# A nanobody against a Mucorineae sulfhydryl oxidase

## The starting design

The starting design was a 121-residue nanobody that sat against a helix and neighbouring loops of a sulfhydryl oxidase from Mucorineae. All structures and binding outcomes here were computed, and none was tested by experiment. Residues are numbered sequentially along each chain, without an antibody numbering scheme.

Target sequence, possibly a single domain: MTTQEKTNWQKENCPVDVEQLGRATWTLLHTAAAYYPDRPAPSQMESMRAFMTSIMEHYPCFGEEFKMYLEQEPVRVGNRKKLSAWLCRQHNKVNEKLGKPTFDCSLVFDRWLQGINKACEQ

Starting nanobody: QVQLVETGGGSVQAGDSLTLSCAASERISRFSLMGWYRQVPGKEREPVAALGTGPGDRNYADSVEGRFTISRDNAKNTMYLRMSSLKPEDTAVYYCAAVRRLGPNDYETYWGQGTQVTVSS

Predicted complex (target, then binder):
């Protein structure tokens, strides 16, 4: 294996950067929230609470400020609407910190479940 | 076995207050989540309020937010639901629930036998 062949392999097999990981993580979390039950069972509430808390505490793209956000506003797992709205508010706090535009949380289901335009339709 | 017993139900008039109690047969600090559900005959049981382990970790249904308050007293092994500004649509059997996490994706749910709340207009 030549030095150039090792270098090409290394470039093709790189871990994602923090921005790619962050976008993928938000996509996962928003999708999970959008499909959460409207009338969750007790175990579904606890499972979702534990999942959201663990993900947000342990991934580097969220930083230590996110622990503070969770202490100020714990995960809302009472139903799909409250969970999705809660997640949108946390995402906006992160975007504001990073100097990015915020999202209108009244549109959270249009963005993550139903699609805003017909180009997303199956 | 874990036993949950609800008390405090009854008949009241619209606008009144009631407090429900849920007494547990073991320490409630061992549950990762506790909550109140309600059921009207012929309908599915629905969540009303839930309490997690952290400060401010409380969840309410839209229909009761601002009117109901969930709380717990670890020393008495009791969870409470303070219901104010009661409406006829709050009429239901109210069930206490508790969840113990046994491991990853392994949860055990315990239910009380229920207490009737009836709100007359």
């Amino acid at each position: 294996m030549t030095t150039q062949e090792k270098t090409n392999w290394q470039k093709e097999n790189c871990p994602v950067d923090v921005e790619q990981l962050g976008r993928a993580t938000w996509t996962l979390l928003h999708t999970a929230a959008a499909y959460y039950p409207d009338r969750p069972a007790p175990s579904q509430m606890e499972s979702m609470r534990a999942f959201m808390t663990s993900i947000m505490e342990h991934y580097p793209c969220f930083g230590e400020e996110f622990k503070m956000y969770l202490e100020q506003e714990p995960v809302r797992v009472g139903n799909r609407k409250k969970l999705s709205a809660w997640l949108c508010r946390q995402h906006n706090k992160v975007n504001e910190k990073l100097g990015k535009p915020t999202f209108d949380c009244s549109l959270v289901f249009d963005r993550w479940l139903q699609g805003i335009n017909k180009a997303c339709e199956q | 076995q874990v036993q949950l017993v609800e008390t405090g139900g009854g008949s009241v008039q619209a606008g009144d207050s009631l407090t429900l109690s849920c007494a547990a047969s073991e320490r409630i600090s061992r549950f990762s989540l506790m909550g109140w559900y309600r059921q009207v005959p012929g309908k599915e049981r629905e969540p009303v309020a839930a309490l997690g382990t952290g400060p401010g970790d409380r969840n309410y249904a839209d229909s009761v937010e601002g009117r109901f308050t969930i709380s717990r007293d670890n020393a008495k092994n009791t969870m409470y639901l303070r219901m104010s500004s009661l409406k006829p649509e709050d009429t239901a059997v109210y069930y206490c629930a508790a969840v113990r996490r046994l491991g990853p994706n392994d949860y055990e749910t315990y239910w009380g036998q229920g207490t009737q709340v009836t709100v007359s207009s």

The binder's Tyr37, Ala97, Val99, Thr109 and Trp111 gathered around target Pro42, while its Ser32, Leu33 and Tyr107 lay against target Glu46 on the same helix. In CDR2, Asp57 formed a salt bridge with target Arg49, and Asn59 followed the target loop from Arg76 to Gly78. Framework Asp62 and Glu65 paired with target Lys82. Each design below was made from, and compared with, the best one so far, called the baseline.

## The target helix and Pro74

The binder with Ser32Glu and Gly56Phe was predicted to match the baseline. In CDR1, Glu32 still touched target Glu46 but lost serine's hydrogen bond to it. In CDR2, Phe56 rested on target Pro74, which glycine had only grazed. A gain and a loss may have cancelled, or neither mattered much. Neither swap was kept.

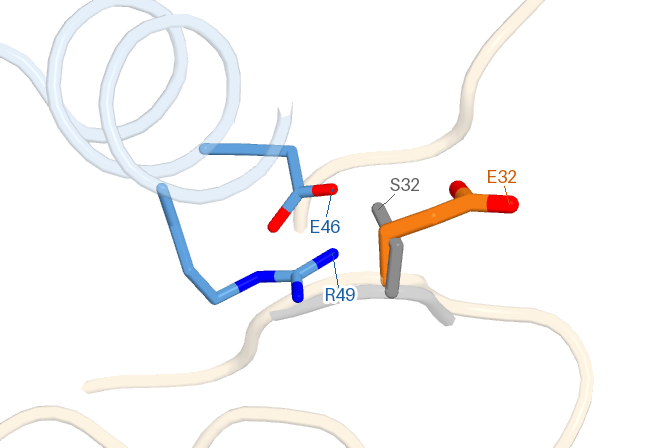
Ser32Glu beside target Glu46 and Arg49, with the old side chain gray, the new one orange and target residues blue. Only one of the repeated predictions is pictured each time, with dashes for its possible hydrogen bonds; some don't hold up in repeat predictions, and the text doesn't count them.

Following Gly56Leu and Tyr107Val, the modelled complex was more stable. Leu56 packed against target Pro74, a suitable partner for a nonpolar side chain, and its backbone hydrogen-bonded to target Arg76. In CDR3, Val107 kept only Ser43 of tyrosine's target contacts, giving up Glu46 and Ser47. Binder Val99 left target Ser43, while binder Arg101 gained a salt bridge to target Glu46, perhaps using space the ring had vacated. The credit could not be divided between the swaps, and both entered the baseline.

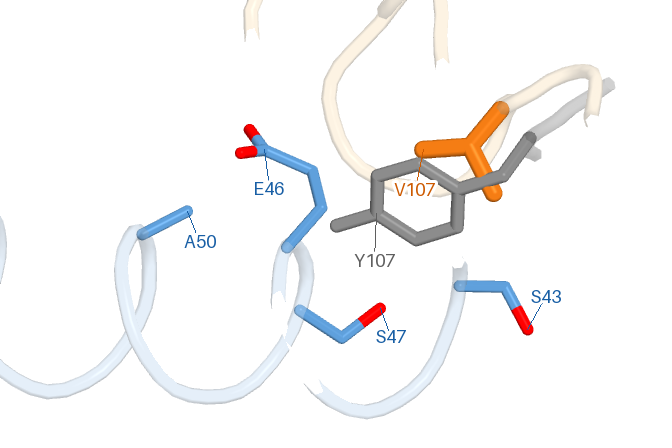
Tyr107Val with target Ser43, Glu46, Ser47 and Ala50.

In the prediction, Asp57Asn appeared to compromise binding and was dropped. In this baseline Asp57 lay against target Pro74, whereas asparagine only brushed Arg49, Pro74 and Val75. The two side chains are similar in size, so the lost negative charge near target Arg49 may have mattered alongside the looser fit.

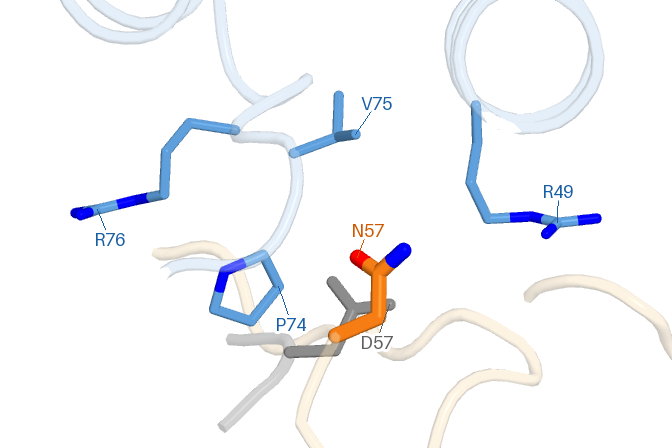
Asp57Asn with target Arg49, Pro74, Val75 and Arg76.

The binder with Leu33Gly and Thr109Asp was predicted to fall far short of the baseline. Glycine made no lasting contact where leucine had covered target Met45 and Glu46. Asp109 retained target Pro42 and added hydrogen bonds to Ser43, but binder Asp57 and Ala97 lost their contacts with target Pro74 and Pro42, respectively. The new polar bonds probably could not repay the lost packing, although neither swap was tested alone. Both were discarded.

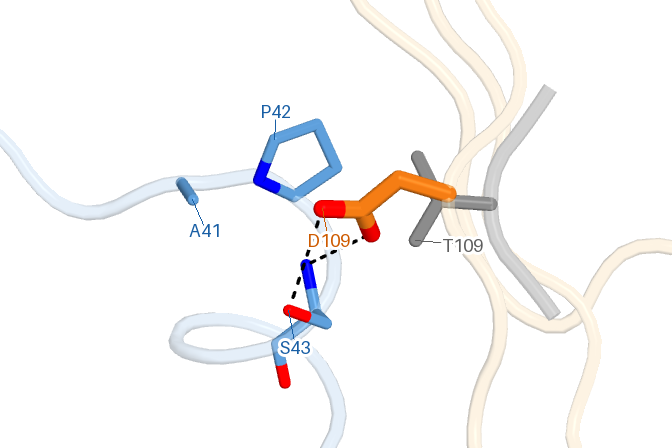
Thr109Asp with target Ala41, Pro42 and Ser43.

## Binder positions 32 and 58

Following Ser32Ala, the complex was predicted to be about equally stable. Alanine still touched target Glu46 but had no hydroxyl to donate a hydrogen bond, suggesting that this bond contributed little. Serine stayed.

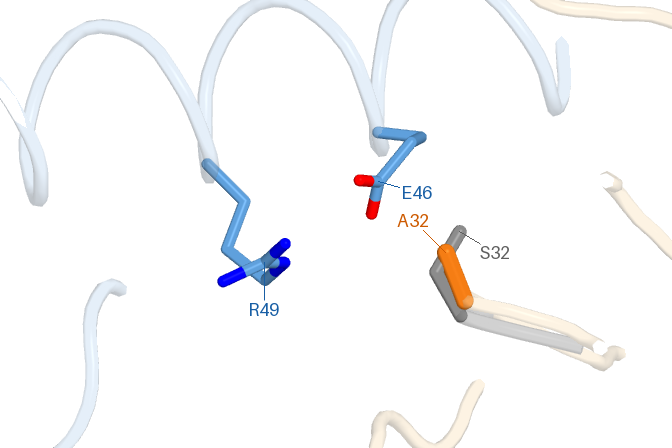
Ser32Ala with target Glu46 and Arg49.

Arg58Ile appeared neutral in the model and was not adopted. This CDR2 arginine had scarcely reached target Arg76, and isoleucine hydrogen-bonded to that residue through its backbone, an interaction that needs no particular side chain.

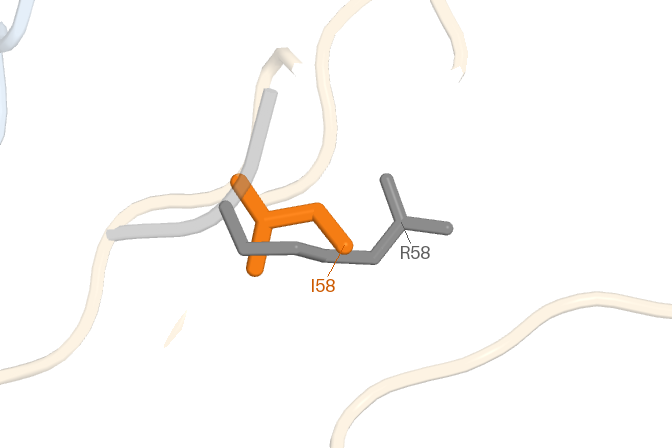
Arg58Ile, with no target residue close enough to be drawn.

The binder with Ser32Lys was expected to bind about as well as the baseline. Lysine touched target Glu46 without replacing serine's hydrogen bond or forming a salt bridge, so placing opposite charges nearby was evidently not enough. The baseline was unchanged.

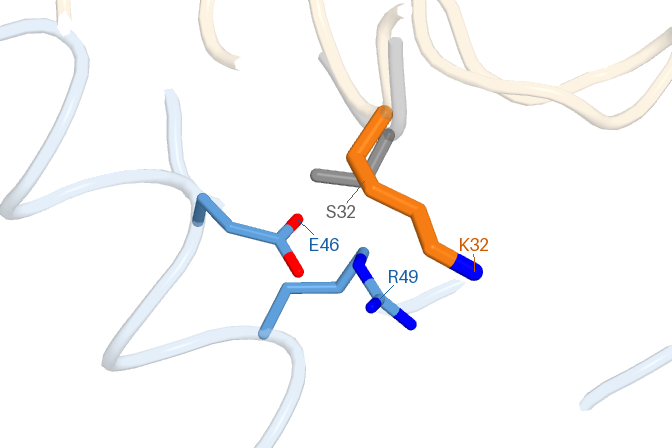
Ser32Lys with target Glu46 and Arg49.

Following Ser32Asn, computed stability was again about the same, and serine was retained. Asparagine also kept the contact with target Glu46 and lost the hydrogen bond. Position 32 thus seemed largely indifferent among these small, polar and charged side chains.

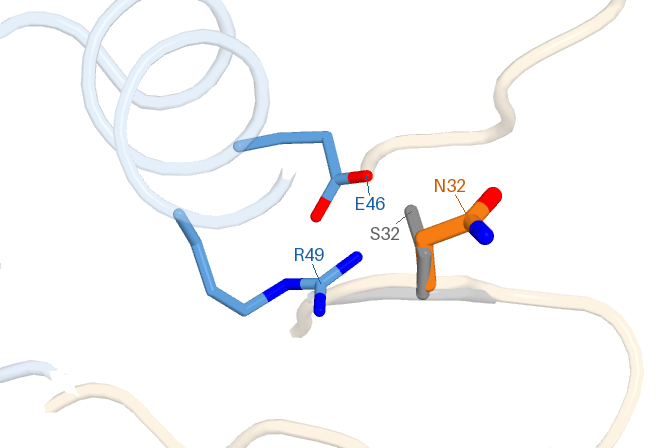
Ser32Asn with target Glu46 and Arg49.

## The helix face from Pro42 to Arg49

In the prediction, Ala97Leu appeared to compromise binding severely and was rejected. Both residues packed on target Pro42, but the surroundings shifted: target Met45 lost binder Pro47 and gained binder Tyr37, while binder Asn59 picked up target Arg76. Leucine may have been too large for the crowded space around Pro42, although the contacts alone did not explain so large a loss.

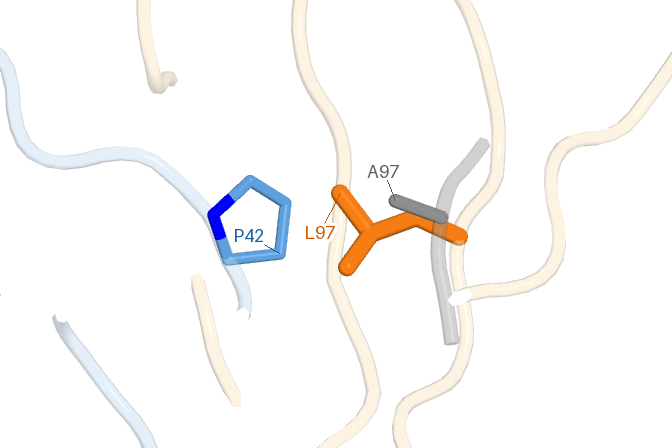
Ala97Leu with target Pro42.

The binder with Asp57Tyr and Arg101Trp was predicted to underperform the baseline by a wide margin. It could not be placed reliably on the target, so its contacts were unknown. Aromatic rings had replaced both the aspartate at target Pro74 and the arginine paired with target Glu46. Arg101 had also been close to the like charge of target Arg49, but any relief of that repulsion did not rescue the design. Either swap could have been responsible, and neither was kept.

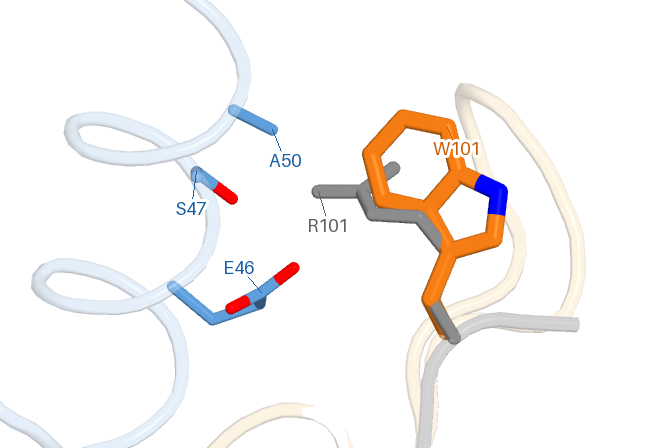
Arg101Trp laid onto the baseline pose, with target Glu46, Ser47 and Ala50.

Following Ser32Phe and Arg101Ala, the modelled complex was far less stable and had no dependable binding geometry. The swaps removed the serine hydrogen bond and the arginine salt bridge to target Glu46. The tolerance seen at position 32 made the loss of Arg101 the likelier cause, though phenylalanine's bulk could not be excluded. Both were set aside.

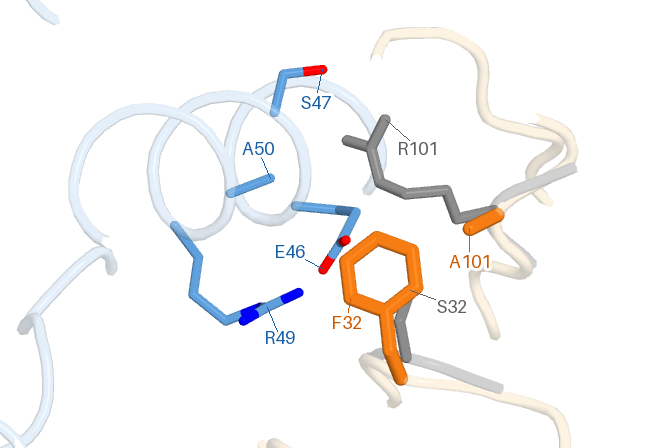
Ser32Phe and Arg101Ala laid onto the baseline pose, with target Glu46, Ser47, Arg49 and Ala50.

Leu33Lys appeared to weaken predicted binding sharply, leaving the binder's placement uncertain. Leucine had packed on target Met45 and Glu46. Despite that nearby acid, lysine probably suited the site poorly because a charge is costly to bury against methionine. Leucine stayed.

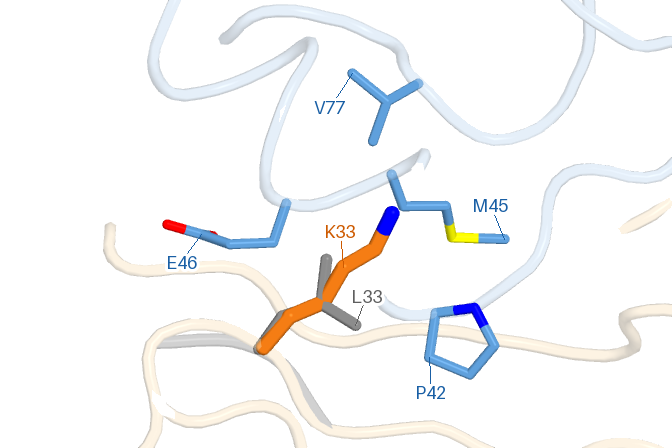
Leu33Lys laid onto the baseline pose, with target Pro42, Met45, Glu46 and Val77.

## CDR2 and the Arg76 loop

The binder with Asn59Glu was predicted to outbind the baseline and replaced it. Asparagine had touched target Gly78 and hydrogen-bonded to the backbone of Val77 and Gly78. Glutamate preserved those bonds, packed along all three residues from Arg76 to Gly78, and formed a salt bridge with Arg76. Its extra length and negative charge plausibly let it engage backbone and arginine together. Binder Leu33 also gained contact with target Pro42.

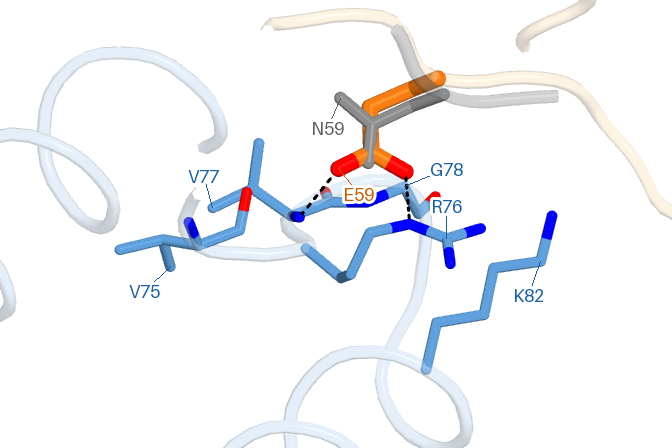
Asn59Glu with target Val75, Arg76, Val77, Gly78 and Lys82.

Following Arg58Asp, the complex was computed to be about as stable as the new baseline, and arginine was kept. Like isoleucine before it, aspartate turned a marginal contact with target Arg76 into a backbone hydrogen bond. Reversing the charge produced no salt bridge, suggesting that this side chain lay outside the interface.

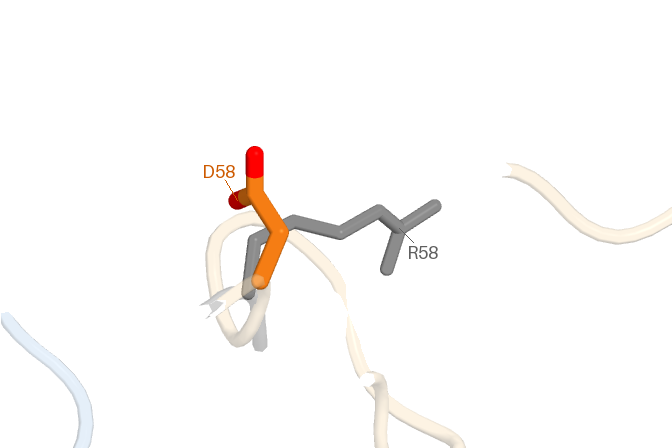
Arg58Asp, with no target residue close enough to be drawn.

In the model, Leu33Trp with Glu59Arg appeared to compromise binding heavily, and no trustworthy pose emerged. Tryptophan may have crowded the space leucine filled against target Pro42, Met45 and Glu46. Arginine put a positive charge where glutamate had paired with target Arg76. Either could account for the result, and both were discarded.

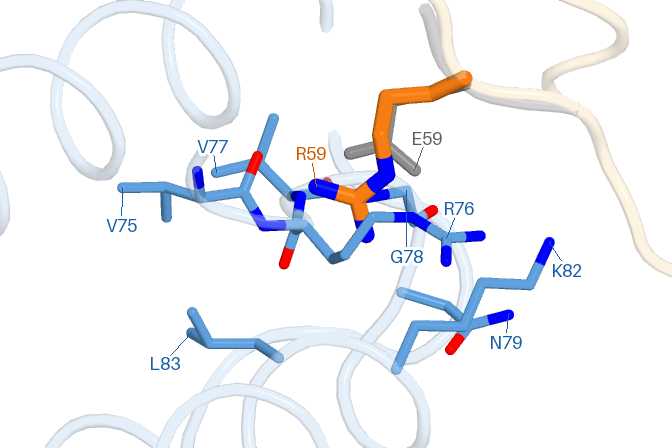
Glu59Arg laid onto the baseline pose, with the target's Val75 to Asn79, Lys82 and Leu83.

The binder with Glu59Ile was predicted to bind far worse than the baseline. Isoleucine touched only target Val77, forfeiting the Arg76 salt bridge and both backbone hydrogen bonds. Binder Leu33 lost target Pro42, and a regained salt bridge between binder Asp57 and target Arg49 did not compensate. The loop seemed to need a hydrogen-bonding partner here, and glutamate stayed.

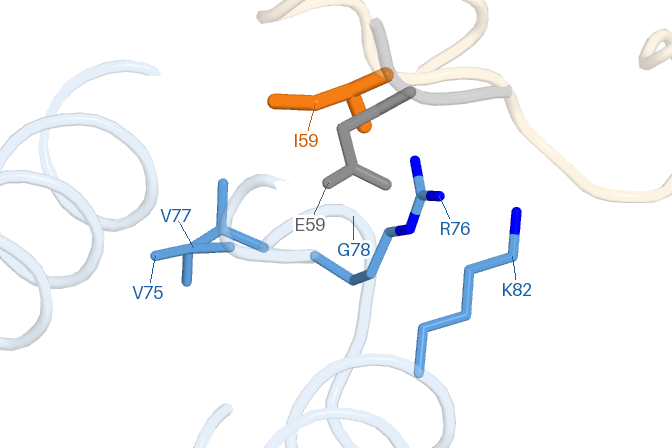
Glu59Ile with target Val75, Arg76, Val77, Gly78 and Lys82.

## The final complex

The best design carried Gly56Leu, Asn59Glu and Tyr107Val. Its predicted binding was far better than that of the starting design, with moderate confidence in the modelled interface.

Final nanobody: QVQLVETGGGSVQAGDSLTLSCAASERISRFSLMGWYRQVPGKEREPVAALGTGPLDREYADSVEGRFTISRDNAKNTMYLRMSSLKPEDTAVYYCAAVRRLGPNDVETYWGQGTQVTVSS

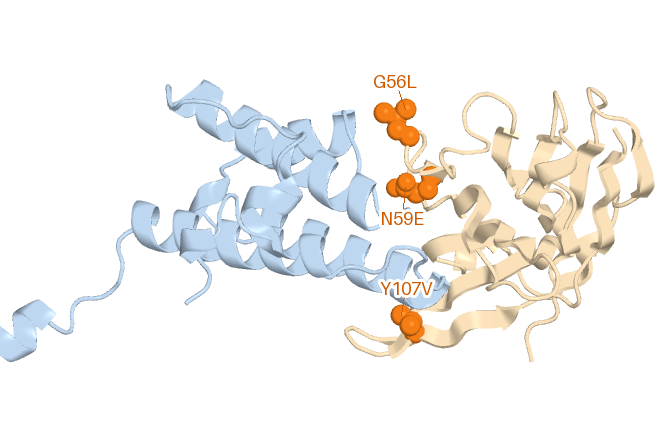
The whole final complex, with the target pale blue, the binder pale orange and the side chains that differ from the start as orange spheres.

## What the target asks of a binder

On the target helix, the predictions favored a close, mostly nonpolar fit around Pro42 and Met45, with a small residue at binder position 97 and leucine at 33. They also favored keeping binder Arg101 paired with target Glu46, although it was never swapped alone. Along the target loop from Pro74 to Gly78, they preferred aspartate to asparagine at binder position 57, and glutamate at 59 to meet both Arg76 and the backbone. Binder Leu56 and Val107 were supported only as a pair. The framework contacts, including the acids at target Lys82, were not varied.

Binder positions 32 and 58 tolerated varied chemistry without predicted gain. The predictions argued against enlarging Ala97, putting a charge at 33 or making 59 nonpolar. Designs that placed glycine or tryptophan at 33, arginine at 59, or another residue at 101 also fared poorly, though each carried a second swap.